Target, a DUF2573 family protein from Bacillaceae: MDEFEQEFERFVQKYAELLTGDSSTEVLRKVKLFSLYSHISKTMPDLAKHWMADNPDAKLQIKQIFDELQTLNREHKQKDQS

Starting antibody Fv: VH: QVQLVQSGAEVKKPGSSVKVSCKASGYSDIFYQDHWVRQAPGQGLEWIGYIVPVIDMTEYNQKFKDKATITADESTNTAYMELSSLRSEDTAVYYCARGNQWIEYWGQGTLVTVSS VL: DIQMTQSPSTLSASVGDRVTITCSASSSTSNIHWYQQKPGKAPKLLIYTISNLQSGVPARFSGSGSGTEFTLTISSLQPDDFATYYCHQGNLLSSTFGQGTKVEVK

Structure prediction before any mutation:
């Protein structure tokens, strides 16, 4: 991984930490997956729908990631409020 | 902190359709679901479905799958529900609501009256 | 699909009474929430995820339960608490409300 890619990875890691309050590589992976899927679903909705139809478990998996990130985000905001 | 403002009351004839809008304002998280819930006169709350706008993903109560179509326009922070083939039993107050698996914010409700 | 059954359908009570409303789920769940609704108003969240009190909700409200049986308790009923109460189960695939419990003046 070159220097630019390392710096971008740190940028993405900071984004995930500010969003969730969690610095684990598992949560970082989920933030990346969710963010990329969100972008694809808006910019290439037919691709996203076709992929979802070919992968029937994917809908549930994407929703589980969404729910986990939402929970982490809410809990993080609560901890930041004294 | 989020406010949900719905479009105004509608009077419709049987067999027609209606599209109710729900505009959100204020600070909002990127992780949200927009729900639609109806309440017929003197009756309880009945969940219609939700959309997760950021991933363009919907779920419907099976009862409403052929009746309701939920969409959203994230650029205007507005959700929509279209009801087709209206019948008198579709007369109800329709709420939009925002949250996650539980609902934190509710719109003021939109009365849809279906009469001949 | 989880079915929600509330009891009682109607409850007559006096100010100061301890009020308990029960919600039964057709299968085990932990995603149970409670709402209050007054006539002509939208519902208002009271309790989320069985027992978590929503901000701004008075401490006399509490929730409990596990498995398939859940309760909303008002420790000392106040005049502002005469309303209809709904339990709600929400998961990733569906959402279901109980039929409601009207708490009215005795």
């Amino acid at each position: 991984m070159d220097e630019f890619e390392q710096e971008f990875e740190r940028f993405v890691q900071k984004y995930a930490e500010l969003l969730t309050g969690d610095s684990s590589t598992e949560v970082l992976r989920k933030v990346k997956l969710f963010s990329l899927y969100s972008h694809i679903s808006k910019t290439m909705p037919d691709l996203a729908k076709h992929w979802m139809a070919d992968n029937p478990d994917a809908k549930l998996q994407i929703k589980q990631i969404f729910d986990e990130l939402q929970t982490l985000n809410r809990e993080h905001k609560q901890k930041d409020q004294s | 902190q989020v406010q949900l403002v719905q479009s105004g009351a509608e009077v419709k004839k049987p067999g027609s359709s209606v599209k109710v809008s729900c505009k959100a304002s204020g600070y909002s998280d990127i992780f949200y679901q927009d729900h639609w819930v109806r309440q017929a006169p003197g009756q309880g709350l009945e969940w219609i479905g939700y959309i997760v706008p950021v991933i363009d993903m919907t779920e419907y109560n099976q009862k409403f799958k052929d009746k309701a179509t939920i969409t959203a326009d994230e650029s205007t922070n507005t959700a929509y529900m279209e009801l087709s083939s209206l019948r008198s039993e579709d007369t109800a107050v329709y709420y939009c609501a925002r949250g996650n698996q539980w609902i934190e914010y509710w719109g003021q409700g939109t009365l849809v009256t279906v009469s001949s | 699909d989880i079915q929600m059954t509330q009891s009682p359908s109607t409850l007559s009570a006096s100010v100061g009474d301890r009020v308990t409303i029960t919600c039964s789920a057709s299968s085990s769940t932990s995603n149970i929430h409670w709402y209050q609704q007054k006539p002509g108003k939208a519902p208002k969240l009271l309790i989320y995820t069985i027992s978590n009190l929503q901000s701004g909700v008075p401490a006399r409200f509490s929730g409990s339960g596990s498995g398939t049986e859940f309760t909303l308790t008002i420790s000392s009923l106040q005049p502002d608490d005469f309303a209809t109460y709904y339990c709600h189960q929400g998961n990733l695939l569906s959402s279901t409300f109980g039929q409601g419990t009207k708490v009215e003046v005795k």

The site lay on the target's helices, where L19, F34, Y37, I62, F66 and L69 offered hydrophobic surface amid polar and charged residues, including K59, K63, D67, Q70, R74 and K77. Binder residues are marked VH or VL, and all others are the target's. Numbering is sequential along each chain. Every structure and every gain, loss or neutral effect was a computational estimate, not a measurement.

## Variant 1

VH F31→R/T58→D was made on the starting design. VH F31 had packed against L19, F34, F66, L69, Q70 and N73, while the backbone of VH T58 hydrogen-bonded to K59. Predicted binding was stronger, and this became the template. VH R31 kept only F34 packing and a backbone bond to Q70, so its contacts did not explain the gain. VH D58 kept the K59 bond and may have added attraction to nearby lysines, but neither replacement was isolated.

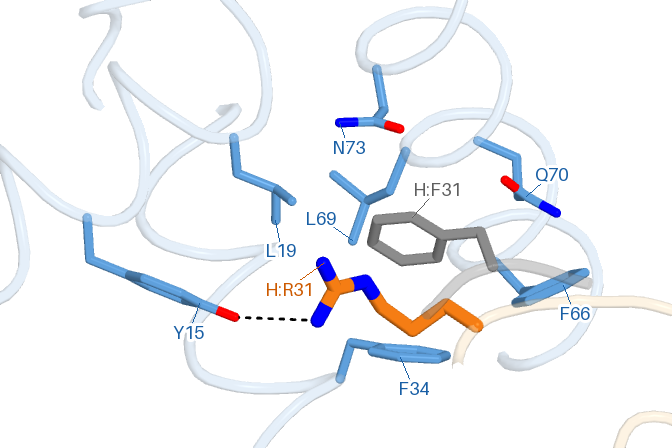
VH F31→R near F34, F66 and Q70, with the old side chain gray, the new one orange and target residues blue. Only one of the repeated predictions is pictured each time, with dashes for its possible hydrogen bonds; the discussion ignores those that don't recur across predictions.

## Variant 2

In VH D56→T/W102→E, the aspartate had only grazed S41, P45 and K49, and the tryptophan had rested on R74. Predicted binding was essentially unchanged, so the template stayed. VH T56 hydrogen-bonded to S41 and VH E102 formed a salt bridge with R74. VH E104 and VL Q54 lost contacts with that arginine, perhaps cancelling any benefit.

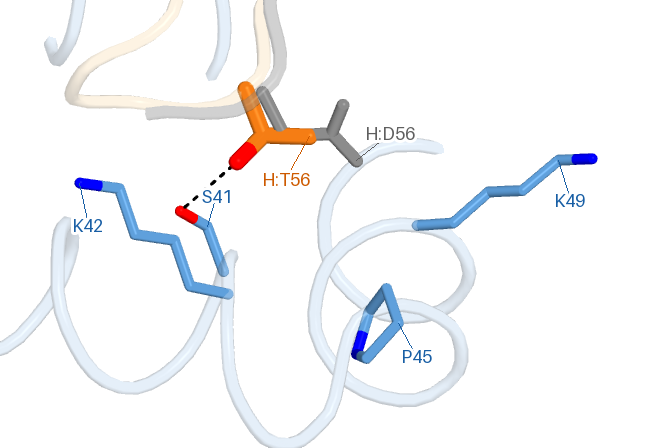
VH D56→T beside S41, K42, P45 and K49.

## Variant 3

VH Y27→D/R31→N replaced a tyrosine with no steady target contact and the arginine lying against F34. The pair weakened predicted binding and was dropped. VH D27 stayed out of contact, while VH N31 touched F34, F66 and Q70. VL Q54 lost its bond to R74, but no clear cause emerged.

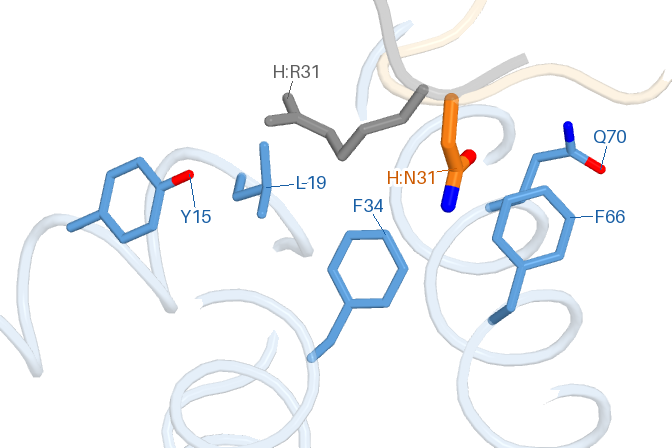
VH R31→N near F34, F66 and Q70.

## Variant 4

VH R31→F/V52→W changed the residues packed on F34 and F66, respectively. Predicted binding was much weaker. VH F31 recovered most of its original contacts, and VH W52 spread across K63, F66 and D67. However, VH Q33 lost K63 and F66, and VH I55 lost F34, suggesting that the bulky indole crowded its neighbors.

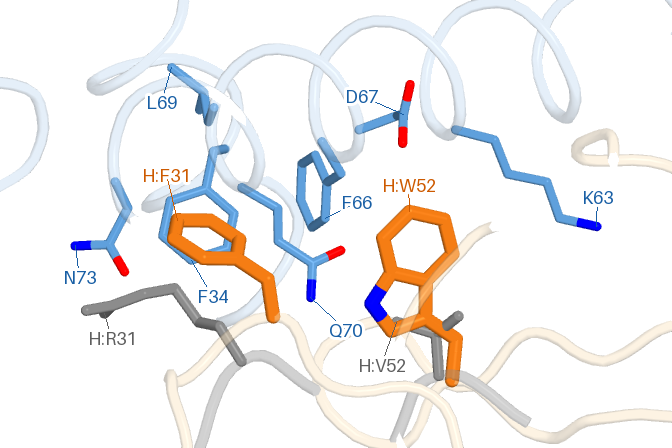
VH R31→F/V52→W with F34, K63, F66, D67 and Q70.

## Variant 5

Next came VH I55→F/N100→Y. The isoleucine had packed on F34, Y37 and S38, whereas the asparagine had just brushed D67, Q70 and T71. Far weaker binding was predicted, and the complex could not be modelled with confidence. Either ring may have been too large for its space.

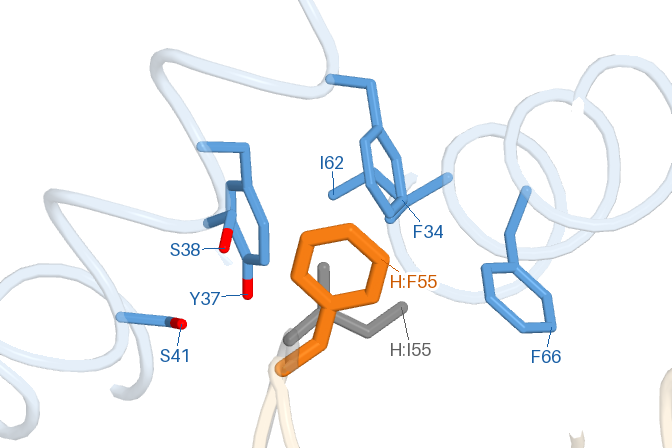
VH I55→F near F34, Y37 and S38, with the variant laid onto the earlier design's pose.

## Variant 6

VH M57→D replaced a side chain that lay along K59, I62 and K63. This alone made predicted binding much weaker. VH D57 formed salt bridges with both lysines but lost I62, and VH V54 came off F34. Exposed ion pairs apparently could not substitute for methionine's nonpolar packing.

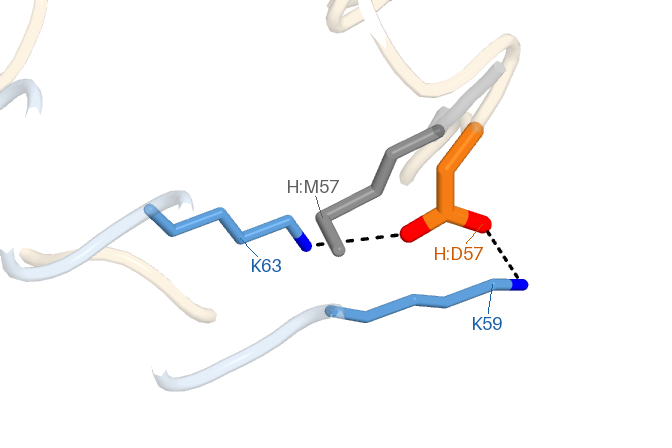
VH M57→D with K59 and K63, the old binder laid onto the new pose.

## Variant 7

VH D29→Y altered a residue in only faint contact with N73 and K77. Predicted binding stayed about level, and the template was retained. VH Y29 reached L19 and VH Y32 met R74, while VL Q54 lost its R74 bond. Extra packing at this edge seemed to bring little.

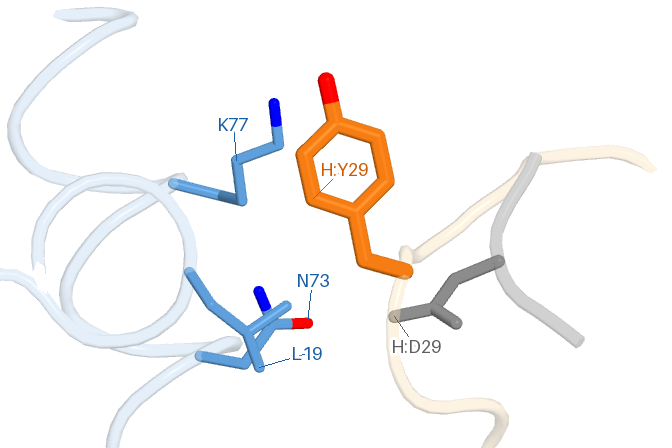
VH D29→Y with L19, N73 and K77.

## Variant 8

VH M57→V returned to the methionine spanning K59, I62 and K63. Predicted binding was weaker. VH V57 touched M52 and K59 but missed I62 and K63. Together with the aspartate result, this suggested that the position needed length as well as hydrophobicity.

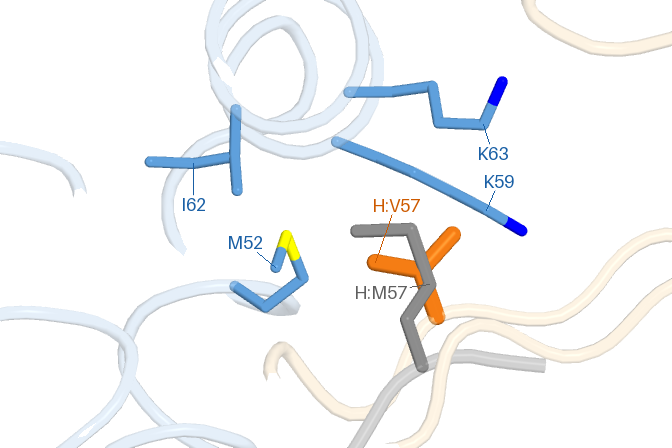
VH M57→V among M52, K59, I62 and K63.

## Variant 9

VH V54→N/M57→E changed the same methionine along with a valine that packed on F34 and bonded to S38 through its backbone. The variant was far weaker in predicted binding and yielded no reliable pose. Putting polar groups against the hydrophobic patch was a plausible cause, though their separate effects were unknown.

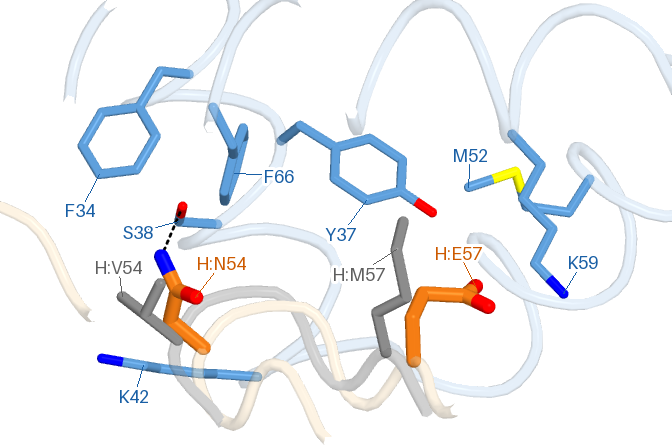
VH V54→N/M57→E near F34, S38, K59 and F66.

## Variant 10

Before VH I55→E/E104→Y, the isoleucine sat on F34, Y37 and S38, and the glutamate was salt-bridged to R74. Predicted binding weakened sharply. VH E55 lay against Y37 and F66, and VH Y104 touched R74 without pairing its charge. Placing a carboxylate among aromatic rings and giving up the salt bridge could both have been costly.

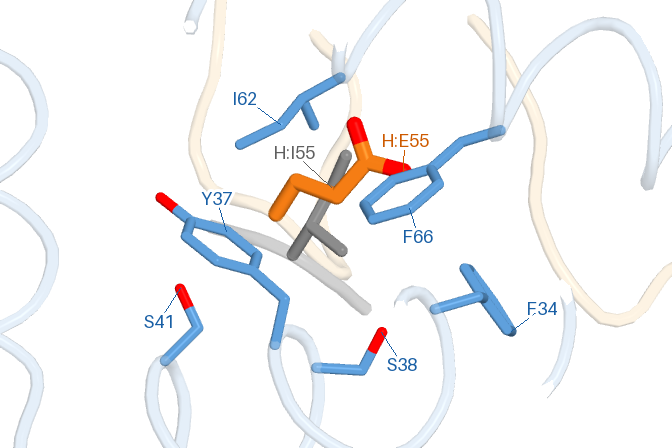
VH I55→E beside F34, Y37, S38 and F66.

## Variant 11

VH D29→W/P53→D replaced the aspartate skimming N73 and K77 and a proline whose backbone bonded to K42. The result was weaker predicted binding. VH W29 packed on L19 and VH D53 salt-bridged to K42. These contacts did not explain the decline, though losing proline may have loosened CDR-H2.

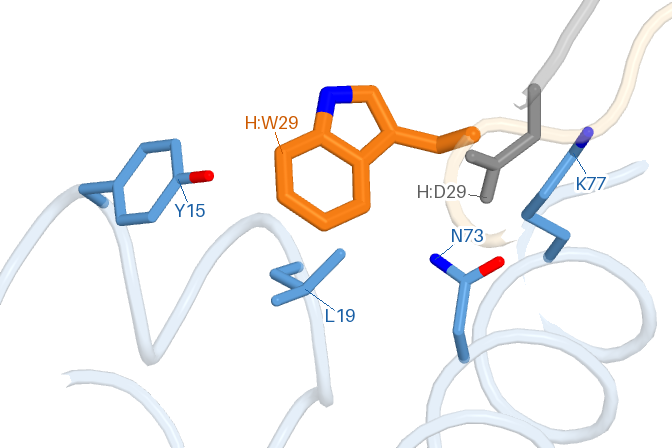
VH D29→W with L19, N73 and K77.

## Variant 12

VL L92→S concerned a CDR-L3 leucine that touched L60, K63, Q64 and D67, with a backbone bond to K63. Predicted binding became stronger, and this variant took over as the template. VL S92 kept the K63 contacts and hydrogen-bonded to D67, while VH N100 gained a bond to R74 and VL Q54 lost one. A small hydroxyl probably suited this largely polar spot better than leucine.

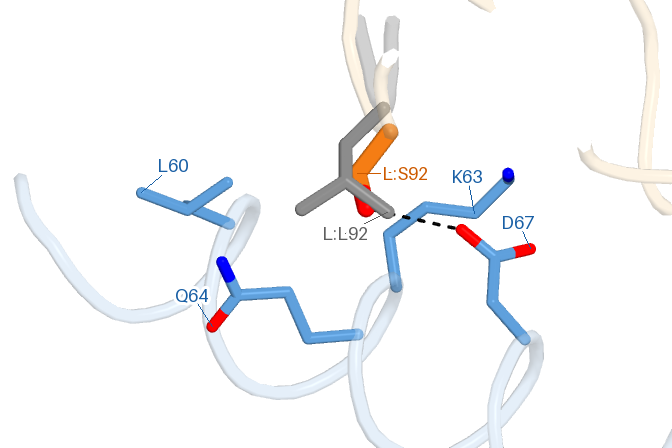
VL L92→S with L60, K63, Q64 and D67.

## Variant 13

VH D29→F replaced an aspartate that, in the current template, formed a salt bridge with K77. Weaker binding was predicted. VH F29 found no steady partner, so the ion pair went without a local substitute. That may explain the contrast with tyrosine, which had reached L19 on a template lacking the bridge.

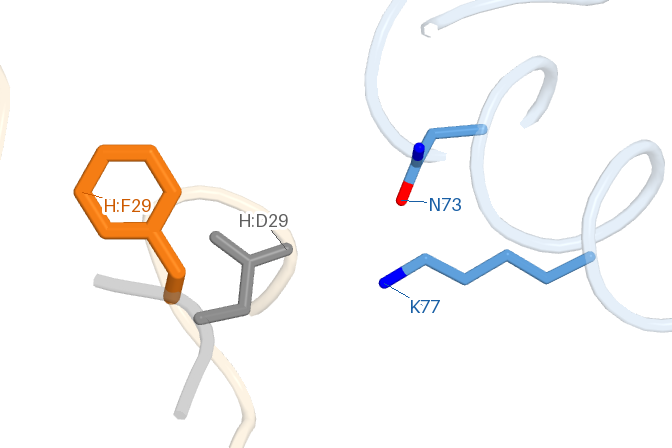
VH D29→F near N73 and K77.

## Variant 14

VH D56→Q/VL L93→Y changed an aspartate on the fringe of S41, P45 and K49 and a leucine packed on K59, L60 and K63. Predicted binding weakened. VH Q56 touched S41 and K42, but VL Y93 retained only L60. The ring may have fitted less well between the lysines.

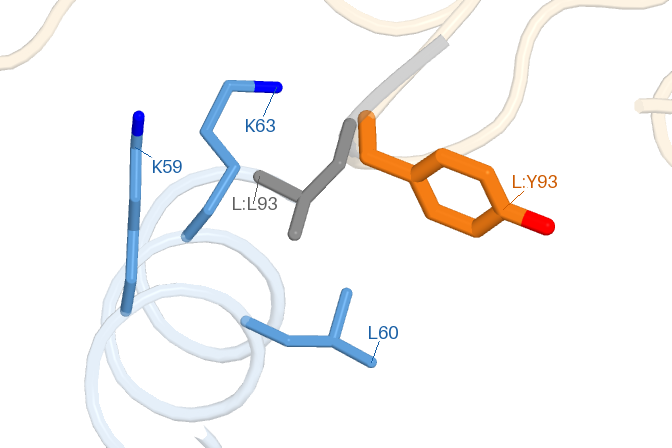
VL L93→Y with K59, L60 and K63.

## Variant 15

VH R31→N/VL L93→W paired that leucine with the arginine, which bonded to Q70 through its backbone and lay near the like-charged K77. Predicted binding was much weaker. VH N31 kept the bond and touched F34, VL W93 held only L60, and VH N100 lost its bonds to D67 and R74. An aromatic at VL 93 again shed the lysine contacts, but asparagine at VH 31 had also appeared in a weaker variant, so either could have contributed.

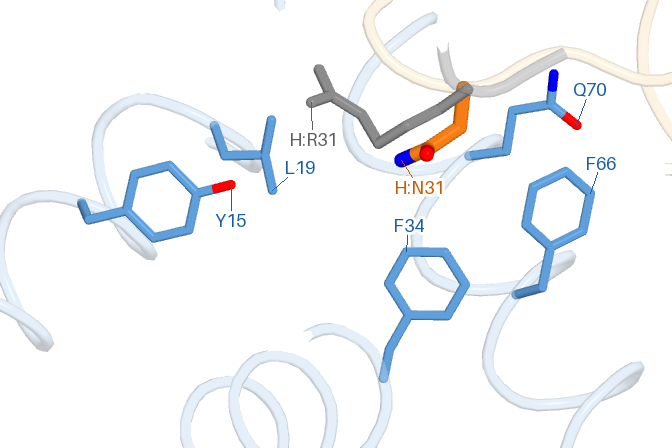
VH R31→N near L19, F34, F66 and Q70.

## Variant 16

In VH P53→T/D58→L, the proline had scarcely reached K42, and the aspartate's backbone had bonded to K59. The pair gave weaker predicted binding, although both contacts persisted. Lost loop rigidity or lost negative charge were possible reasons.

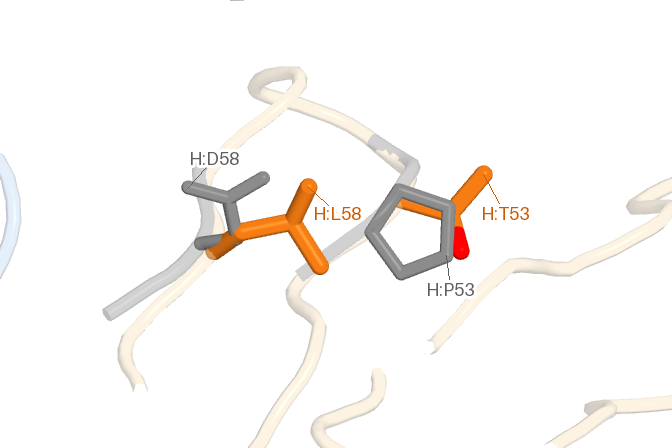
VH P53→T/D58→L, with no target residue close enough to be drawn.

## Variant 17

VH D58→N/VL S92→R replaced the same aspartate and the serine bonded to K63 and D67. Predicted binding was weaker. VH N58 kept its backbone bond, and VL R92 salt-bridged to D67 and packed on L60, K63 and Q64, but VH N100 lost its bonds to D67 and R74. Both replacements shifted the binder toward positive charge, which may have been unfavorable beside the lysines.

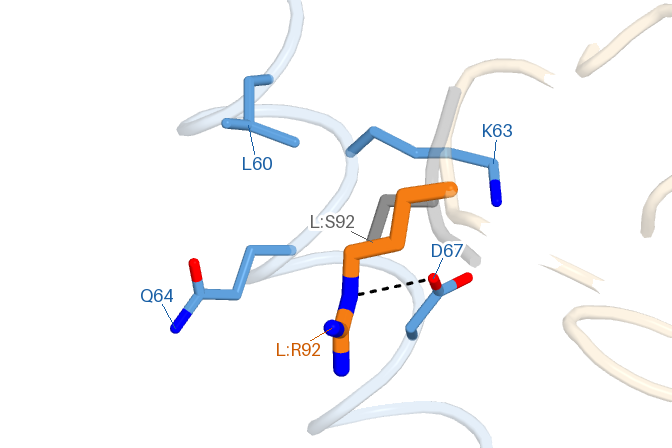
VL S92→R with L60, K63, Q64 and D67.

## Variant 18

VH D29→S/R31→F changed the aspartate paired with K77 and the arginine close to that same lysine. Predicted binding was stronger, making this the template. VH S29 hydrogen-bonded to N73, and the VH S28 backbone bonded to K77. VH F31 again packed on L19, F34, F66, L69, Q70 and N73, and VH I30 joined in on F34. Restored aromatic packing and relief of charge repulsion probably helped, though the serine's share was unresolved. This also pointed to VH W52 as the likelier problem in variant 4.

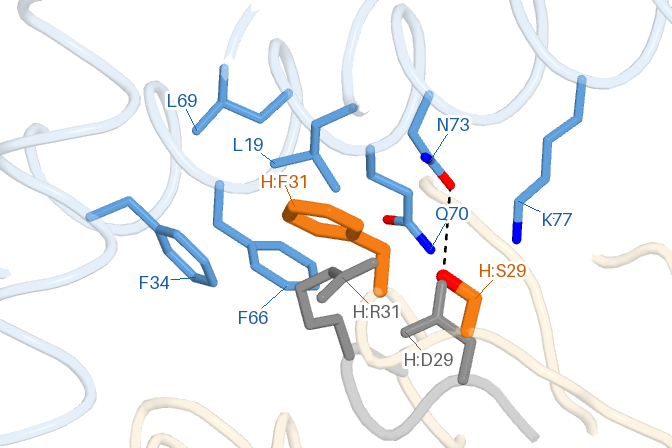
VH D29→S/R31→F with L19, F34, F66, N73 and K77.

## What the target favored

Variant 18 was the best design overall, with a confidently modelled interface and far stronger predicted binding than the start. It carried VH D29→S/T58→D and VL L92→S, with VH F31 restored.

Final sequence: VH: QVQLVQSGAEVKKPGSSVKVSCKASGYSSIFYQDHWVRQAPGQGLEWIGYIVPVIDMDEYNQKFKDKATITADESTNTAYMELSSLRSEDTAVYYCARGNQWIEYWGQGTLVTVSS VL: DIQMTQSPSTLSASVGDRVTITCSASSSTSNIHWYQQKPGKAPKLLIYTISNLQSGVPARFSGSGSGTEFTLTISSLQPDDFATYYCHQGNSLSSTFGQGTKVEVK

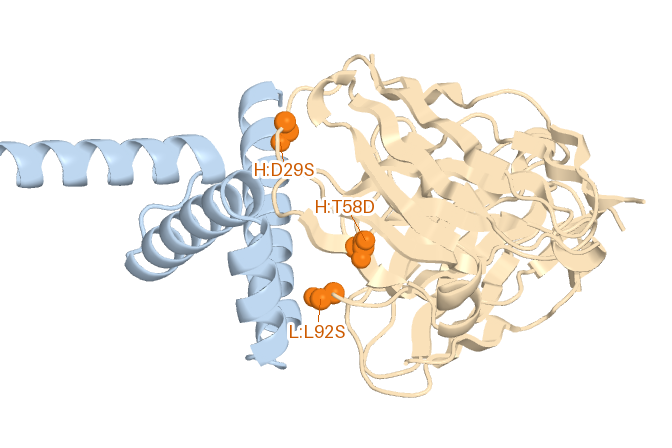
The final complex, with the target pale blue, the binder pale orange and side chains that differ from the start as orange spheres.

The predictions favored close nonpolar packing around F34, Y37 and F66, supplied by VH F31 and the compact VH V52, V54 and I55. They favored a long, flexible hydrophobe at VH 57 across K59, I62 and K63, and leucine at VL 93. At the polar rim, they favored serine at VL 92 facing D67. Serine at VH 29, aspartate at VH 58, proline at VH 53 and the VH E104 bridge to R74 also belonged to the best design, though none was tested in isolation.

The predictions argued against shortening or charging VH 57. Less directly, since the replacements came in pairs, they disfavored aromatics at VH 52, VH 55 and VL 93, and polar side chains at VH 54 and 55. Aromatics at VH 29 brought no gain, and new salt bridges did not make up for lost hydrophobic fit.